Biochemist: The target is a bacterial recombinase of the phage RecT family: MINDERTKNKFKELLGNKAAGFLTSLLNTTNGNKQLQEAEPQSVLKAGAIAATLDLPIDPNLGFAYVVPYKRKYKDNRGNWQEKNEAQFQLGYKGFIQLAIRTGQYKKN

The starting antibody Fv, numbered sequentially along each chain, is: VH: QVQLVQSGAEVKKPGSSVKVSCKASGGIFSRYAISWVRQAPGQGLEWMGGILPFFGLANYAQKFQGRVTITADESTSTAYMELSSLRSEDTAVYYCARDWRGYGIGFAIWGQGTMVTVSS VL: DIQMTQSPSTLSASVGDRVTITCRASRDIYIGVAWYQQKPGKAPKLLIYLASILHSGVPSRFSGSGSGTEFTLTISSLQPDDFATYYCQQGIVGPPVTFGGGTKVEIK

A model of the two together, with the target as the first chain:
């Protein structure tokens, strides 16, 4: 089980006044998608943490970064195929552009 | 200005474990992902996993899932990689690396590498 | 996982030659490619990130191009210091990270 309070505080420390909007977007994305609702909670948190570390919003309407569902297949000890649901971070088109702009601004300075 | 300094070379027996350290200096540690990449003699680069030290959250390559543990200690600015159930094919140089800008764009900063030799 | 197929695996060239190394991704990764140079006994050195952006301190004879699934690293005029192994890499902002198999550039 994730310690949501400790992790929520980490997001607040990292993002400052952007944290509330970020966490709302993460929650809305998860609640609006059945596969994400069923995803391993730790994977949702890891995907969100990557986006927060990059200081990219995860609102899917903005196109910077996404938390997307993924079904991972694996073979159990009896040889039967099984699935587990995970969330994954995915950098969006605007995310690539934003990162390029940030590095260009740094180089100029 | 950021440097990553790794622990020294190790010789290990098959079946044992190794724990390699990676100490960051000259910059902010906790906000940057630290990855571990290994290279067997004469071979290419192989990503093993990484950690977000600020969150304490690690990701692993599927090949190493269950054998590798990556941790970080913010108070000492040190990341650790522990590989268990060692085999001869685990003989490699192990690098830690991070993006010097802190955005994960590429590994601009690398440790010097730690040779781990697994032999009978 | 995304496969990165690098070609050629070995390349013989002379000082002054134009050298081109190709990397192909198994699916569309837009511009999410980095290129590294590695010399024996040393850690890799970042050359290019986001497919085409030159890392600080890297000579201008290095350039990168491509988007989607096909990427190139070009050395416009090979210098003695450029004999090394080169790697492409994807996943620069998220796991899993995968590298190409490498291209060894040797003196002809």
């Amino acid at each position: 089980m994730i310690n949501d309070e400790r992790t929520k505080n980490k997001f607040k420390e990292l993002l400052g006044n952007k944290a509330a909007g970020f966490l709302t977007s993460l929650l809305n994305t998860t609640n609006g998608n059945k596969q994400l609702q069923e995803a391993e909670p730790q994977s949702v948190l890891k995907a969100g943490a990557i986006a927060a570390t990059l200081d990219l919003p995860i609102d899917p309407n903005l196109g910077f970064a996404y938390v997307v569902p993924y079904k991972r297949k694996y073979k159990d000890n009896r040889g039967n195929w099984q699935e587990k649901n995970e969330a994954q971070f995915q950098l969006g088109y605007k995310g690539f552009i934003q990162l390029a702009i940030r590095t260009g601004q740094y180089k100029k300075n | 200005q950021v440097q990553l300094v790794q622990s020294g070379a190790e010789v290990k027996k098959p079946g044992s474990s190794v724990k390699v350290s990676c100490k960051a200096s000259g910059g902010i540690f906790s906000r940057y992902a630290i990855s571990w990449v290994r290279q067997a003699p004469g071979q290419g680069l192989e990503w093993m996993g990484g950690i977000l030290p600020f969150f304490g959250l690690a990701n692993y390559a599927q090949k190493f899932q269950g054998r590798v543990t990556i941790t970080a200690d913010e108070s000492t600015s040190t990341a650790y990689m522990e590989l268990s159930s060692l085999r001869s094919e685990d003989t490699a140089v192990y690098y830690c690396a991070r993006d010097w800008r802190g955005y994960g764009i590429g590994f601009a900063i690398w440790g010097q590498g730690t040779m781990v030799t697994v032999s009978s | 996982d995304i496969q990165m197929t690098q070609s050629p695996s070995t390349l013989s060239a002379s000082v002054g030659d134009r050298v081109t190394i190709t990397c192909r991704a198994s699916r569309d990764i837009y511009i999410g490619v980095a290129w590294y140079q590695q010399k024996p006994g040393k850690a890799p050195k970042l050359l290019i990130y986001l497919a085409s952006i030159l890392h600080s301190g890297v000579p201008s004879r290095f350039s990168g191009s491509g988007s989607g699934t096909e990427f190139t690293l070009t050395i416009s005029s090979l210098q003695p210091d450029d004999f090394a192994t080169y790697y492409c890499q994807q996943g620069i902002v998220g796991p899993p990270v995968t590298f190409g198999g490498g291209t060894k550039v040797e003196i002809k």

Structural biologist: All structures and binding outcomes here are computed predictions, untested by experiment.

Biochemist: Does heavy F55Y/light G32A leave binding better or worse than the start?

Structural biologist: Far worse, as predicted. Heavy F55 nestles against target K10, F11, L14 and A49, while light G32 grazes target F96. The variant cannot be placed reliably, so its contacts cannot tell us whether the added hydroxyl or methyl is responsible.

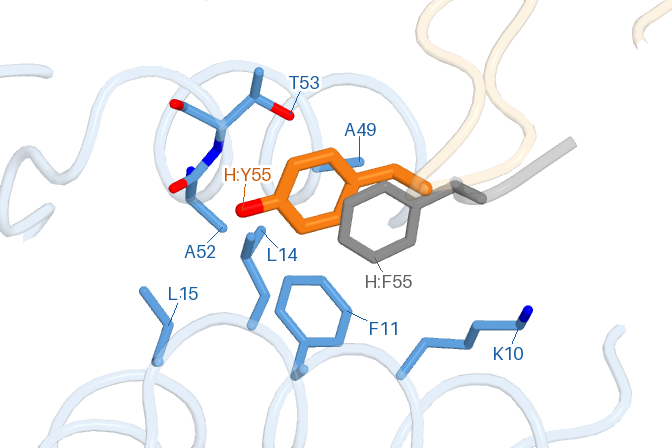
Heavy F55Y overlaid on the earlier pose near target K10, F11, L14 and A49, with the old side chain gray, the new orange and target residues blue. Each close-up shows one of several predicted models, with close polar atoms joined by dashes; the text counts only contacts that most of the models share.

Biochemist: Which direction does binding move with heavy R31H/L57I?

Structural biologist: Downward, in the prediction. Heavy 31 still touches target L14, and heavy 57 still meets target L45 and K46. Light Y49 loses its hydrogen bond to target T103, but the edited sites explain little.

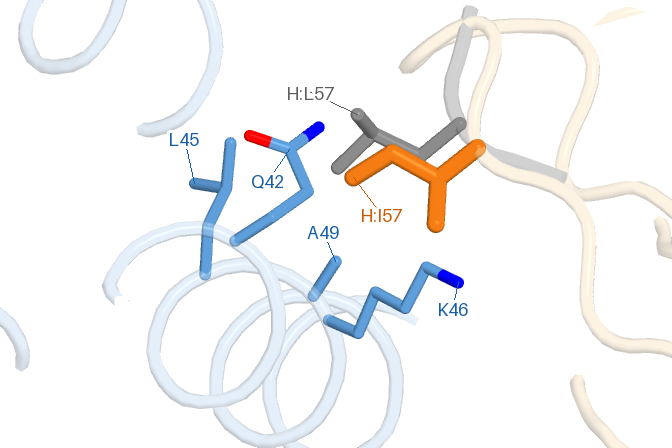
Heavy L57I beside target L45 and K46.

Biochemist: Is heavy F55W/N59K worth synthesizing for tighter binding?

Structural biologist: No, predicted binding is far worse. Heavy W55 keeps the phenylalanine's contacts and adds a hydrogen bond to target T53. Heavy 59 goes from brushing target K46 and I50 to brushing Q88. A positive charge near target K46 may be unwelcome, though neither edit is isolated.

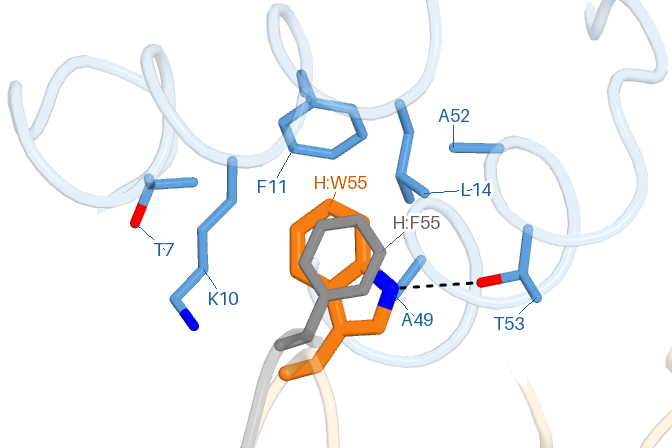
Heavy F55W among target F11, L14, A49 and T53.

Biochemist: Does heavy F55Y/light G32S hurt binding?

Structural biologist: Yes, severely, by prediction. Again no reliable pose shows what becomes of heavy F55's packing or light G32's touch on target F96. Both tyrosine variants might bury an unpaired hydroxyl, but both also replace that glycine.

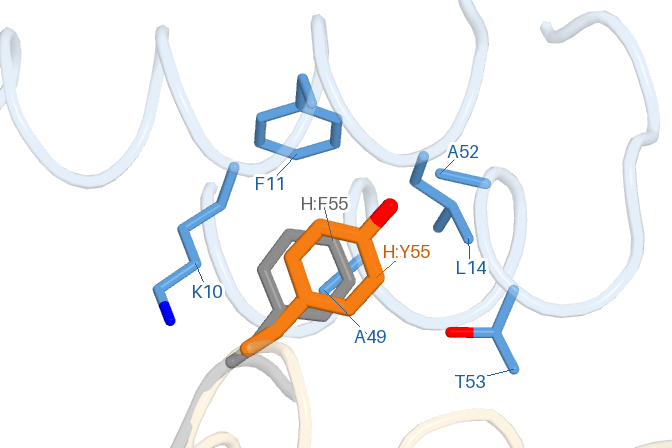
Heavy F55Y overlaid on the earlier pose near target F11, L14 and A49.

Biochemist: Which way does affinity move with heavy W100F/light L50I?

Structural biologist: Nowhere much; predicted affinity stays about level, and the start remains the running best. Neither ring at heavy 100 touches the target consistently. Light I50 keeps target L99 and A100 but loses F96, a contact that seems dispensable here.

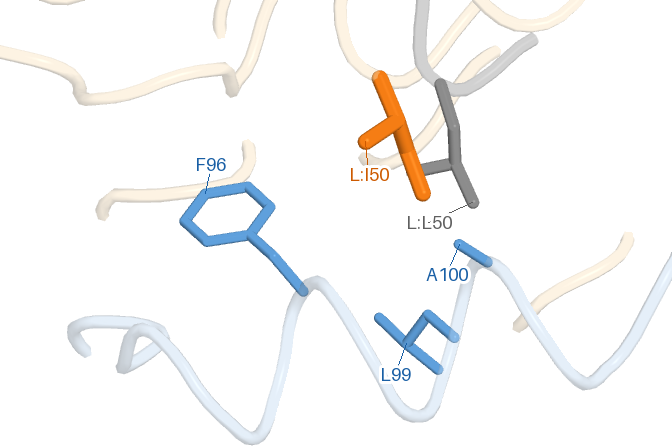
Light L50I beside target F96, L99 and A100.

Biochemist: Tell me whether heavy L57Q/R101V binds better or worse than the running best.

Structural biologist: Far worse, in the model. Heavy L57 lies against target L45 and K46, and heavy R101 against target T103. Polar glutamine may suit that greasy contact poorly, but without a dependable pose for the variant, this is conjecture.

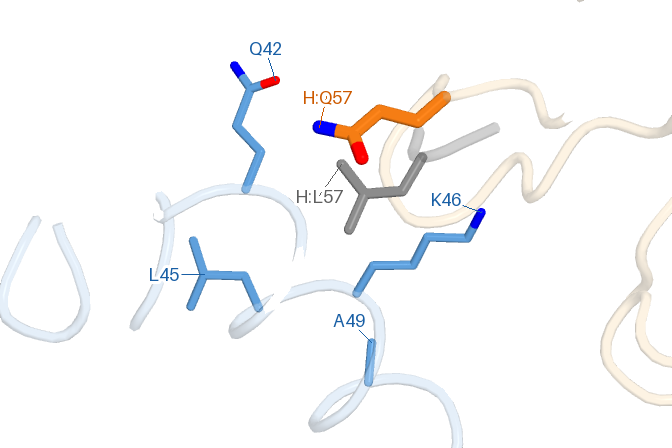
Heavy L57Q near target L45 and K46.

Biochemist: Where does binding go with heavy F55W/light P96Y?

Structural biologist: Upward, by prediction, making this the running best. Heavy W55 retains the old packing and hydrogen-bonds to target T53, as its indole NH allows. Light P96 has no steady contact, whereas Y96 lies against target R72, E86 and Q88 and hydrogen-bonds to E86. Heavy framework residues Y60, Q62 and Q65 also engage target R72, W81 and Y74, respectively. Since tryptophan fares badly alongside heavy N59K, this wider grip on the target's strands may be the difference.

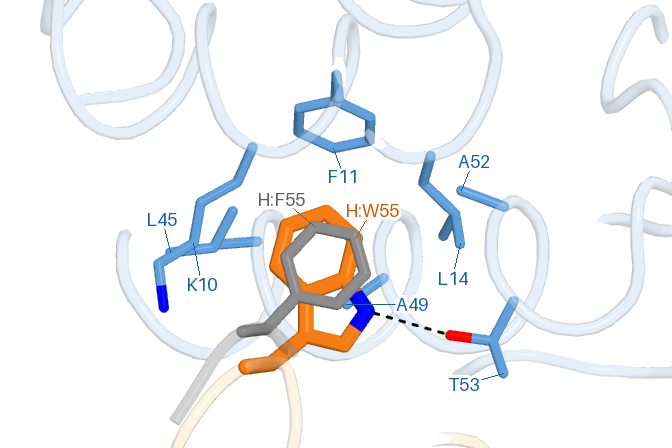
Heavy F55W among target K10, F11, L14, A49 and T53.

Biochemist: Would light Y30N/I92L be worth making for tighter binding?

Structural biologist: No, it is expected to bind worse. Light L92 reaches target L91 and F96, where isoleucine has no lasting contact, while light N30 keeps target F96 but loses Y93. Either the lost aromatic contact or an awkward leucine fit could be the cost.

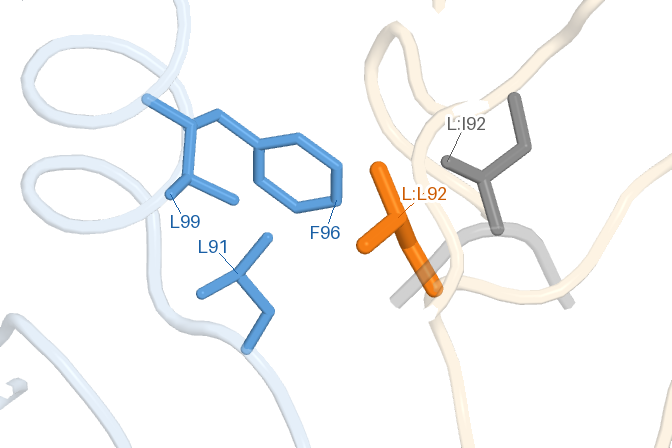
Light I92L beside target L91 and F96.

Biochemist: Does heavy F54W/light I31Y hurt binding?

Structural biologist: Yes, predicted binding falls. Heavy W54 keeps target K10 and E13 but loses L14, while light Y31 adds target Y93 to its F96 contact. Elsewhere, heavy-chain contacts with target A49, K75 and W81 drop away, suggesting that the larger rings disturb the overall fit.

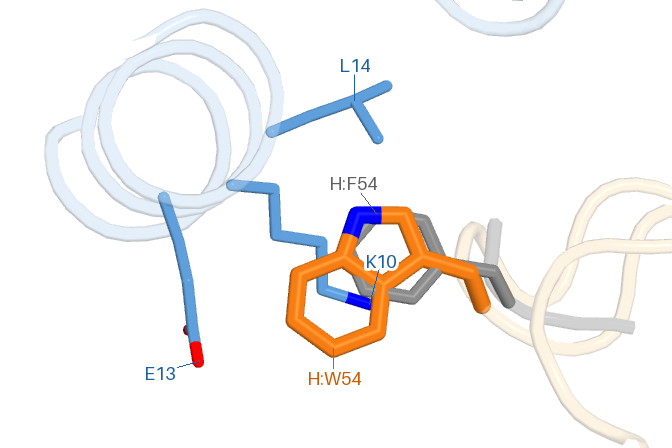
Heavy F54W beside target K10, E13 and L14.

Biochemist: Which direction does affinity take with heavy Y103L/light Y30N?

Structural biologist: Upward, as modelled, and both edits join the running best. Heavy Y103 only skims target L54, whereas leucine settles against target T103 and Y106. Light V93 gains target L54, and light N30 again gives up target Y93. That loss is evidently tolerable here, and the leucine's nonpolar packing plausibly helps, though it is never tried alone.

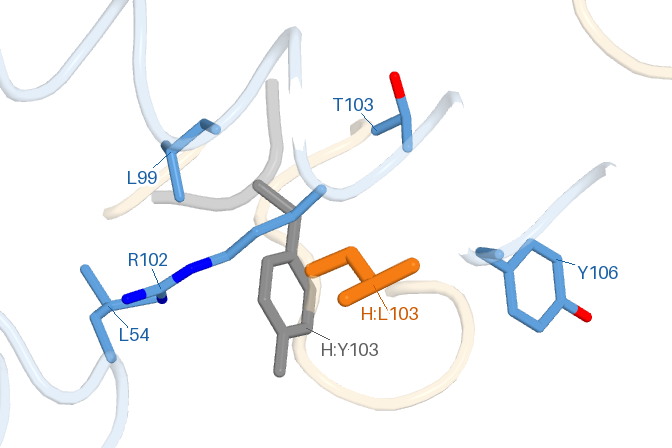
Heavy Y103L near target L54, T103 and Y106.

Biochemist: Is binding better or worse with heavy L57Y/light P95F?

Structural biologist: Worse, by prediction. Heavy Y57 adds target A49 to L45 and K46, and light F95 rests on target I50, which proline merely brushes. However, heavy W100 and L103 leave target Y106, and light V93 leaves target L54. The added bulk may displace more useful packing.

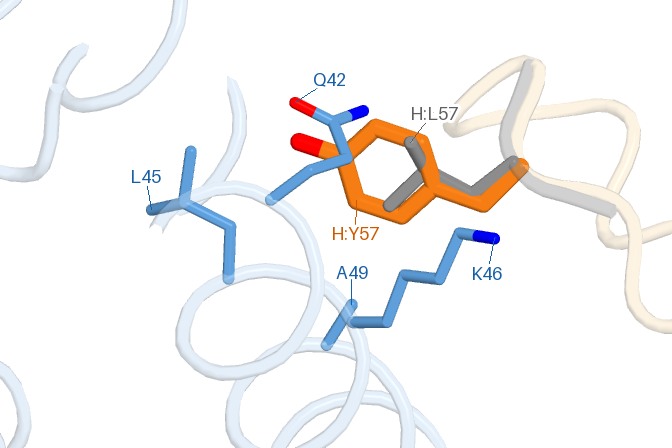
Heavy L57Y beside target L45, K46 and A49.

Biochemist: Which way does binding move with heavy G102R/light I92L?

Structural biologist: Sharply downward, in the model. Heavy G102 hardly reaches target L54, but arginine presses against target I50, L54 and F89. Light L92 again gains target L91 and F96. The binder shifts, and heavy Y60 and Q62 lose hydrogen bonds to target R72 and K73. A bulky charge on a hydrophobic patch is a plausible cause, though light I92L may contribute.

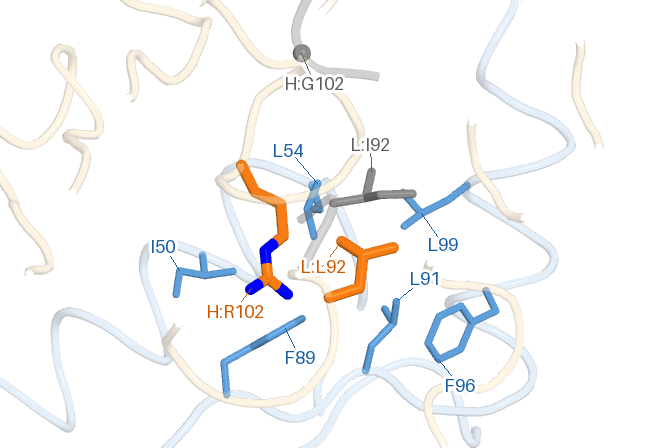
Heavy G102R/light I92L near target I50, L54, F89, L91 and F96, with the old binder overlaid on the new pose.

Biochemist: If I want tighter binding, should I synthesize light G32Y/V93T?

Structural biologist: No, it is predicted to bind far worse. Light 32 goes from grazing target F96 to resting on L91. Light V93 sits against target L54, F89 and L91, whereas threonine only brushes F89 and Q90. Heavy L103 also loses target Y106. A hydroxyl may suit valine's oily patch poorly, or the new ring may crowd it.

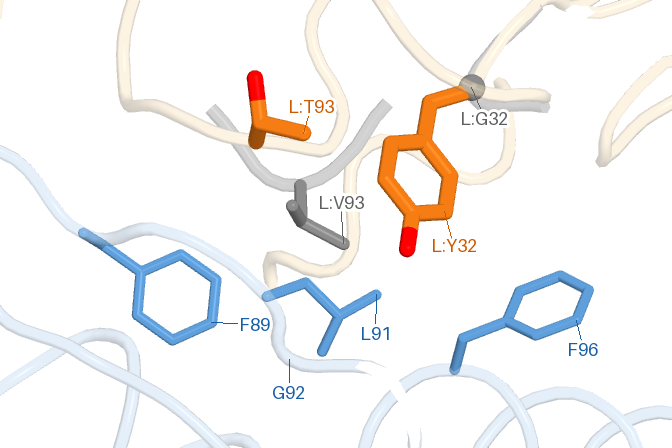
Light G32Y/V93T near target F89, L91 and F96, with the old binder overlaid on the new pose.

Biochemist: Does light V93R/P95F harm binding?

Structural biologist: Yes, modelled binding weakens. Light R93 trades valine's hydrophobic contacts for hydrogen bonds to target Q88 and Q90, and light F95 again leans on target I50. Light Y96 loses its bond to target E86, and heavy R101 approaches the like-charged target R102. The new bonds apparently fail to compensate.

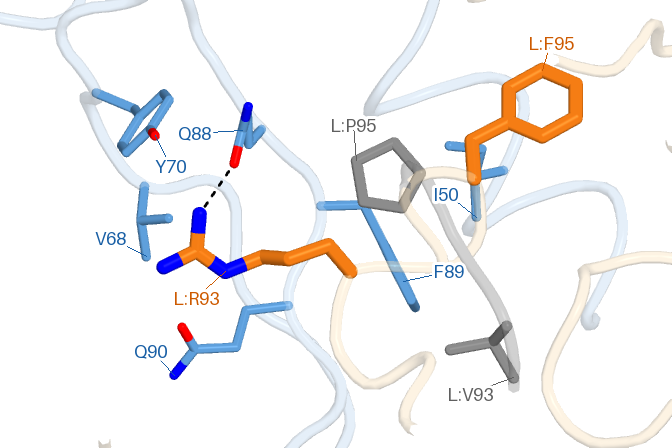
Light V93R/P95F near target I50, Q88, F89 and Q90, with the old binder overlaid on the new pose.

Biochemist: Where does affinity go with heavy W55F/light V93R?

Structural biologist: Far downward, by prediction. Heavy F55 preserves the packing but cannot hydrogen-bond to target T53. Light R93 again abandons the hydrophobic patch for target Q88 and Q90. The binder repositions, gaining some contacts but losing packing against target Y74 and Y106. The drop exceeds the previous step's, hinting that tryptophan matters, though the variants also differ at light 95.

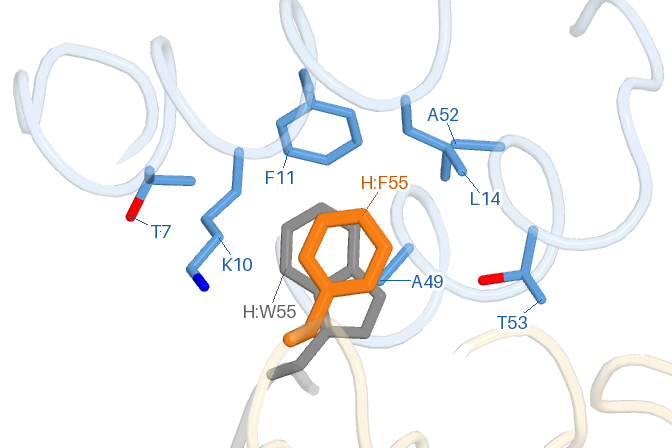
Heavy W55F among target F11, L14, A49 and T53.

Biochemist: Does heavy F54L/G104L bind better or worse than the running best?

Structural biologist: Worse, as computed. Heavy L54 still touches target K10 and L14, but loses E13 and the backbone hydrogen bond to K10. Heavy L104 reaches target L54, where glycine has no steady contact, and heavy W55 loses its bond to target T53. Either edit could be unseating the loop that carries heavy 54 and 55.

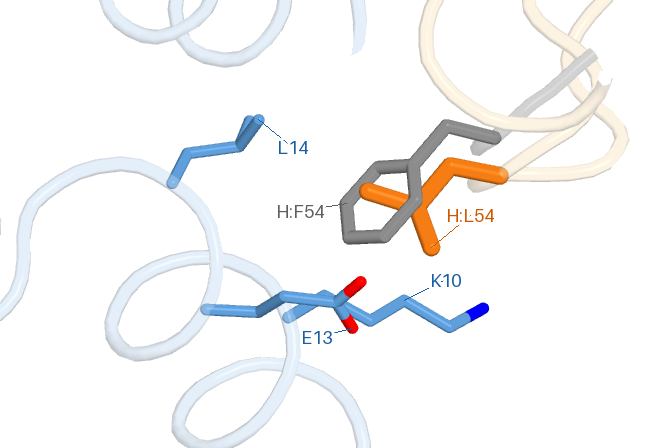
Heavy F54L beside target K10, E13 and L14.

Biochemist: Which design is best overall?

Structural biologist: The one carrying heavy F55W/Y103L and light Y30N/P96Y. It is predicted to bind far better than the start, with a confidently modelled interface: VH: QVQLVQSGAEVKKPGSSVKVSCKASGGIFSRYAISWVRQAPGQGLEWMGGILPFWGLANYAQKFQGRVTITADESTSTAYMELSSLRSEDTAVYYCARDWRGLGIGFAIWGQGTMVTVSS VL: DIQMTQSPSTLSASVGDRVTITCRASRDINIGVAWYQQKPGKAPKLLIYLASILHSGVPSRFSGSGSGTEFTLTISSLQPDDFATYYCQQGIVGPYVTFGGGTKVEIK

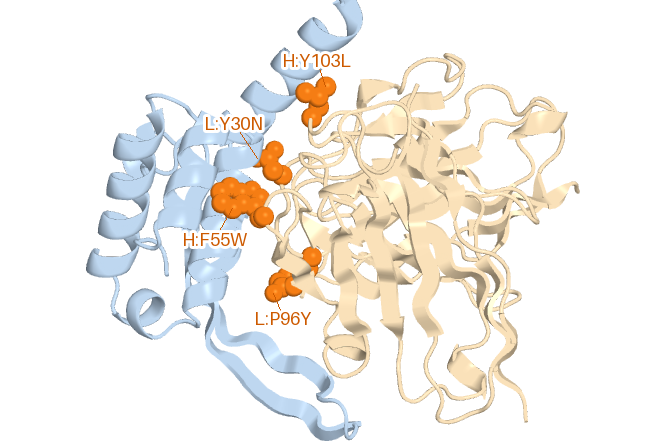
The whole final complex, with the target pale blue, the binder pale orange and side chains that differ from the start as orange spheres.

Biochemist: What does this target want from a binder?

Structural biologist: The predictions favor snug hydrophobic packing supported by well-placed hydrogen bonds, although paired edits leave individual preferences tentative. On the target's helices, they favor phenylalanine at heavy 54 against target K10, E13 and L14, tryptophan at heavy 55 bonding to target T53, and leucine at heavy 57 against target L45 and K46. Leucine also suits heavy 103, against target T103 and Y106, while light 50 seems to accept leucine or isoleucine.

Along the strands, they favor a small nonpolar valine at light 93 against target F89 and L91, tyrosine at light 96 bonding to target E86, and an undisturbed heavy framework along target R72 to K75.

They argue against polar replacements at light 93, tyrosine at heavy 55, lysine at heavy 59, and enlarging the glycines at light 32, heavy 102 and heavy 104. Extra bulk that wins a local contact often accompanies losses elsewhere and weaker predicted binding.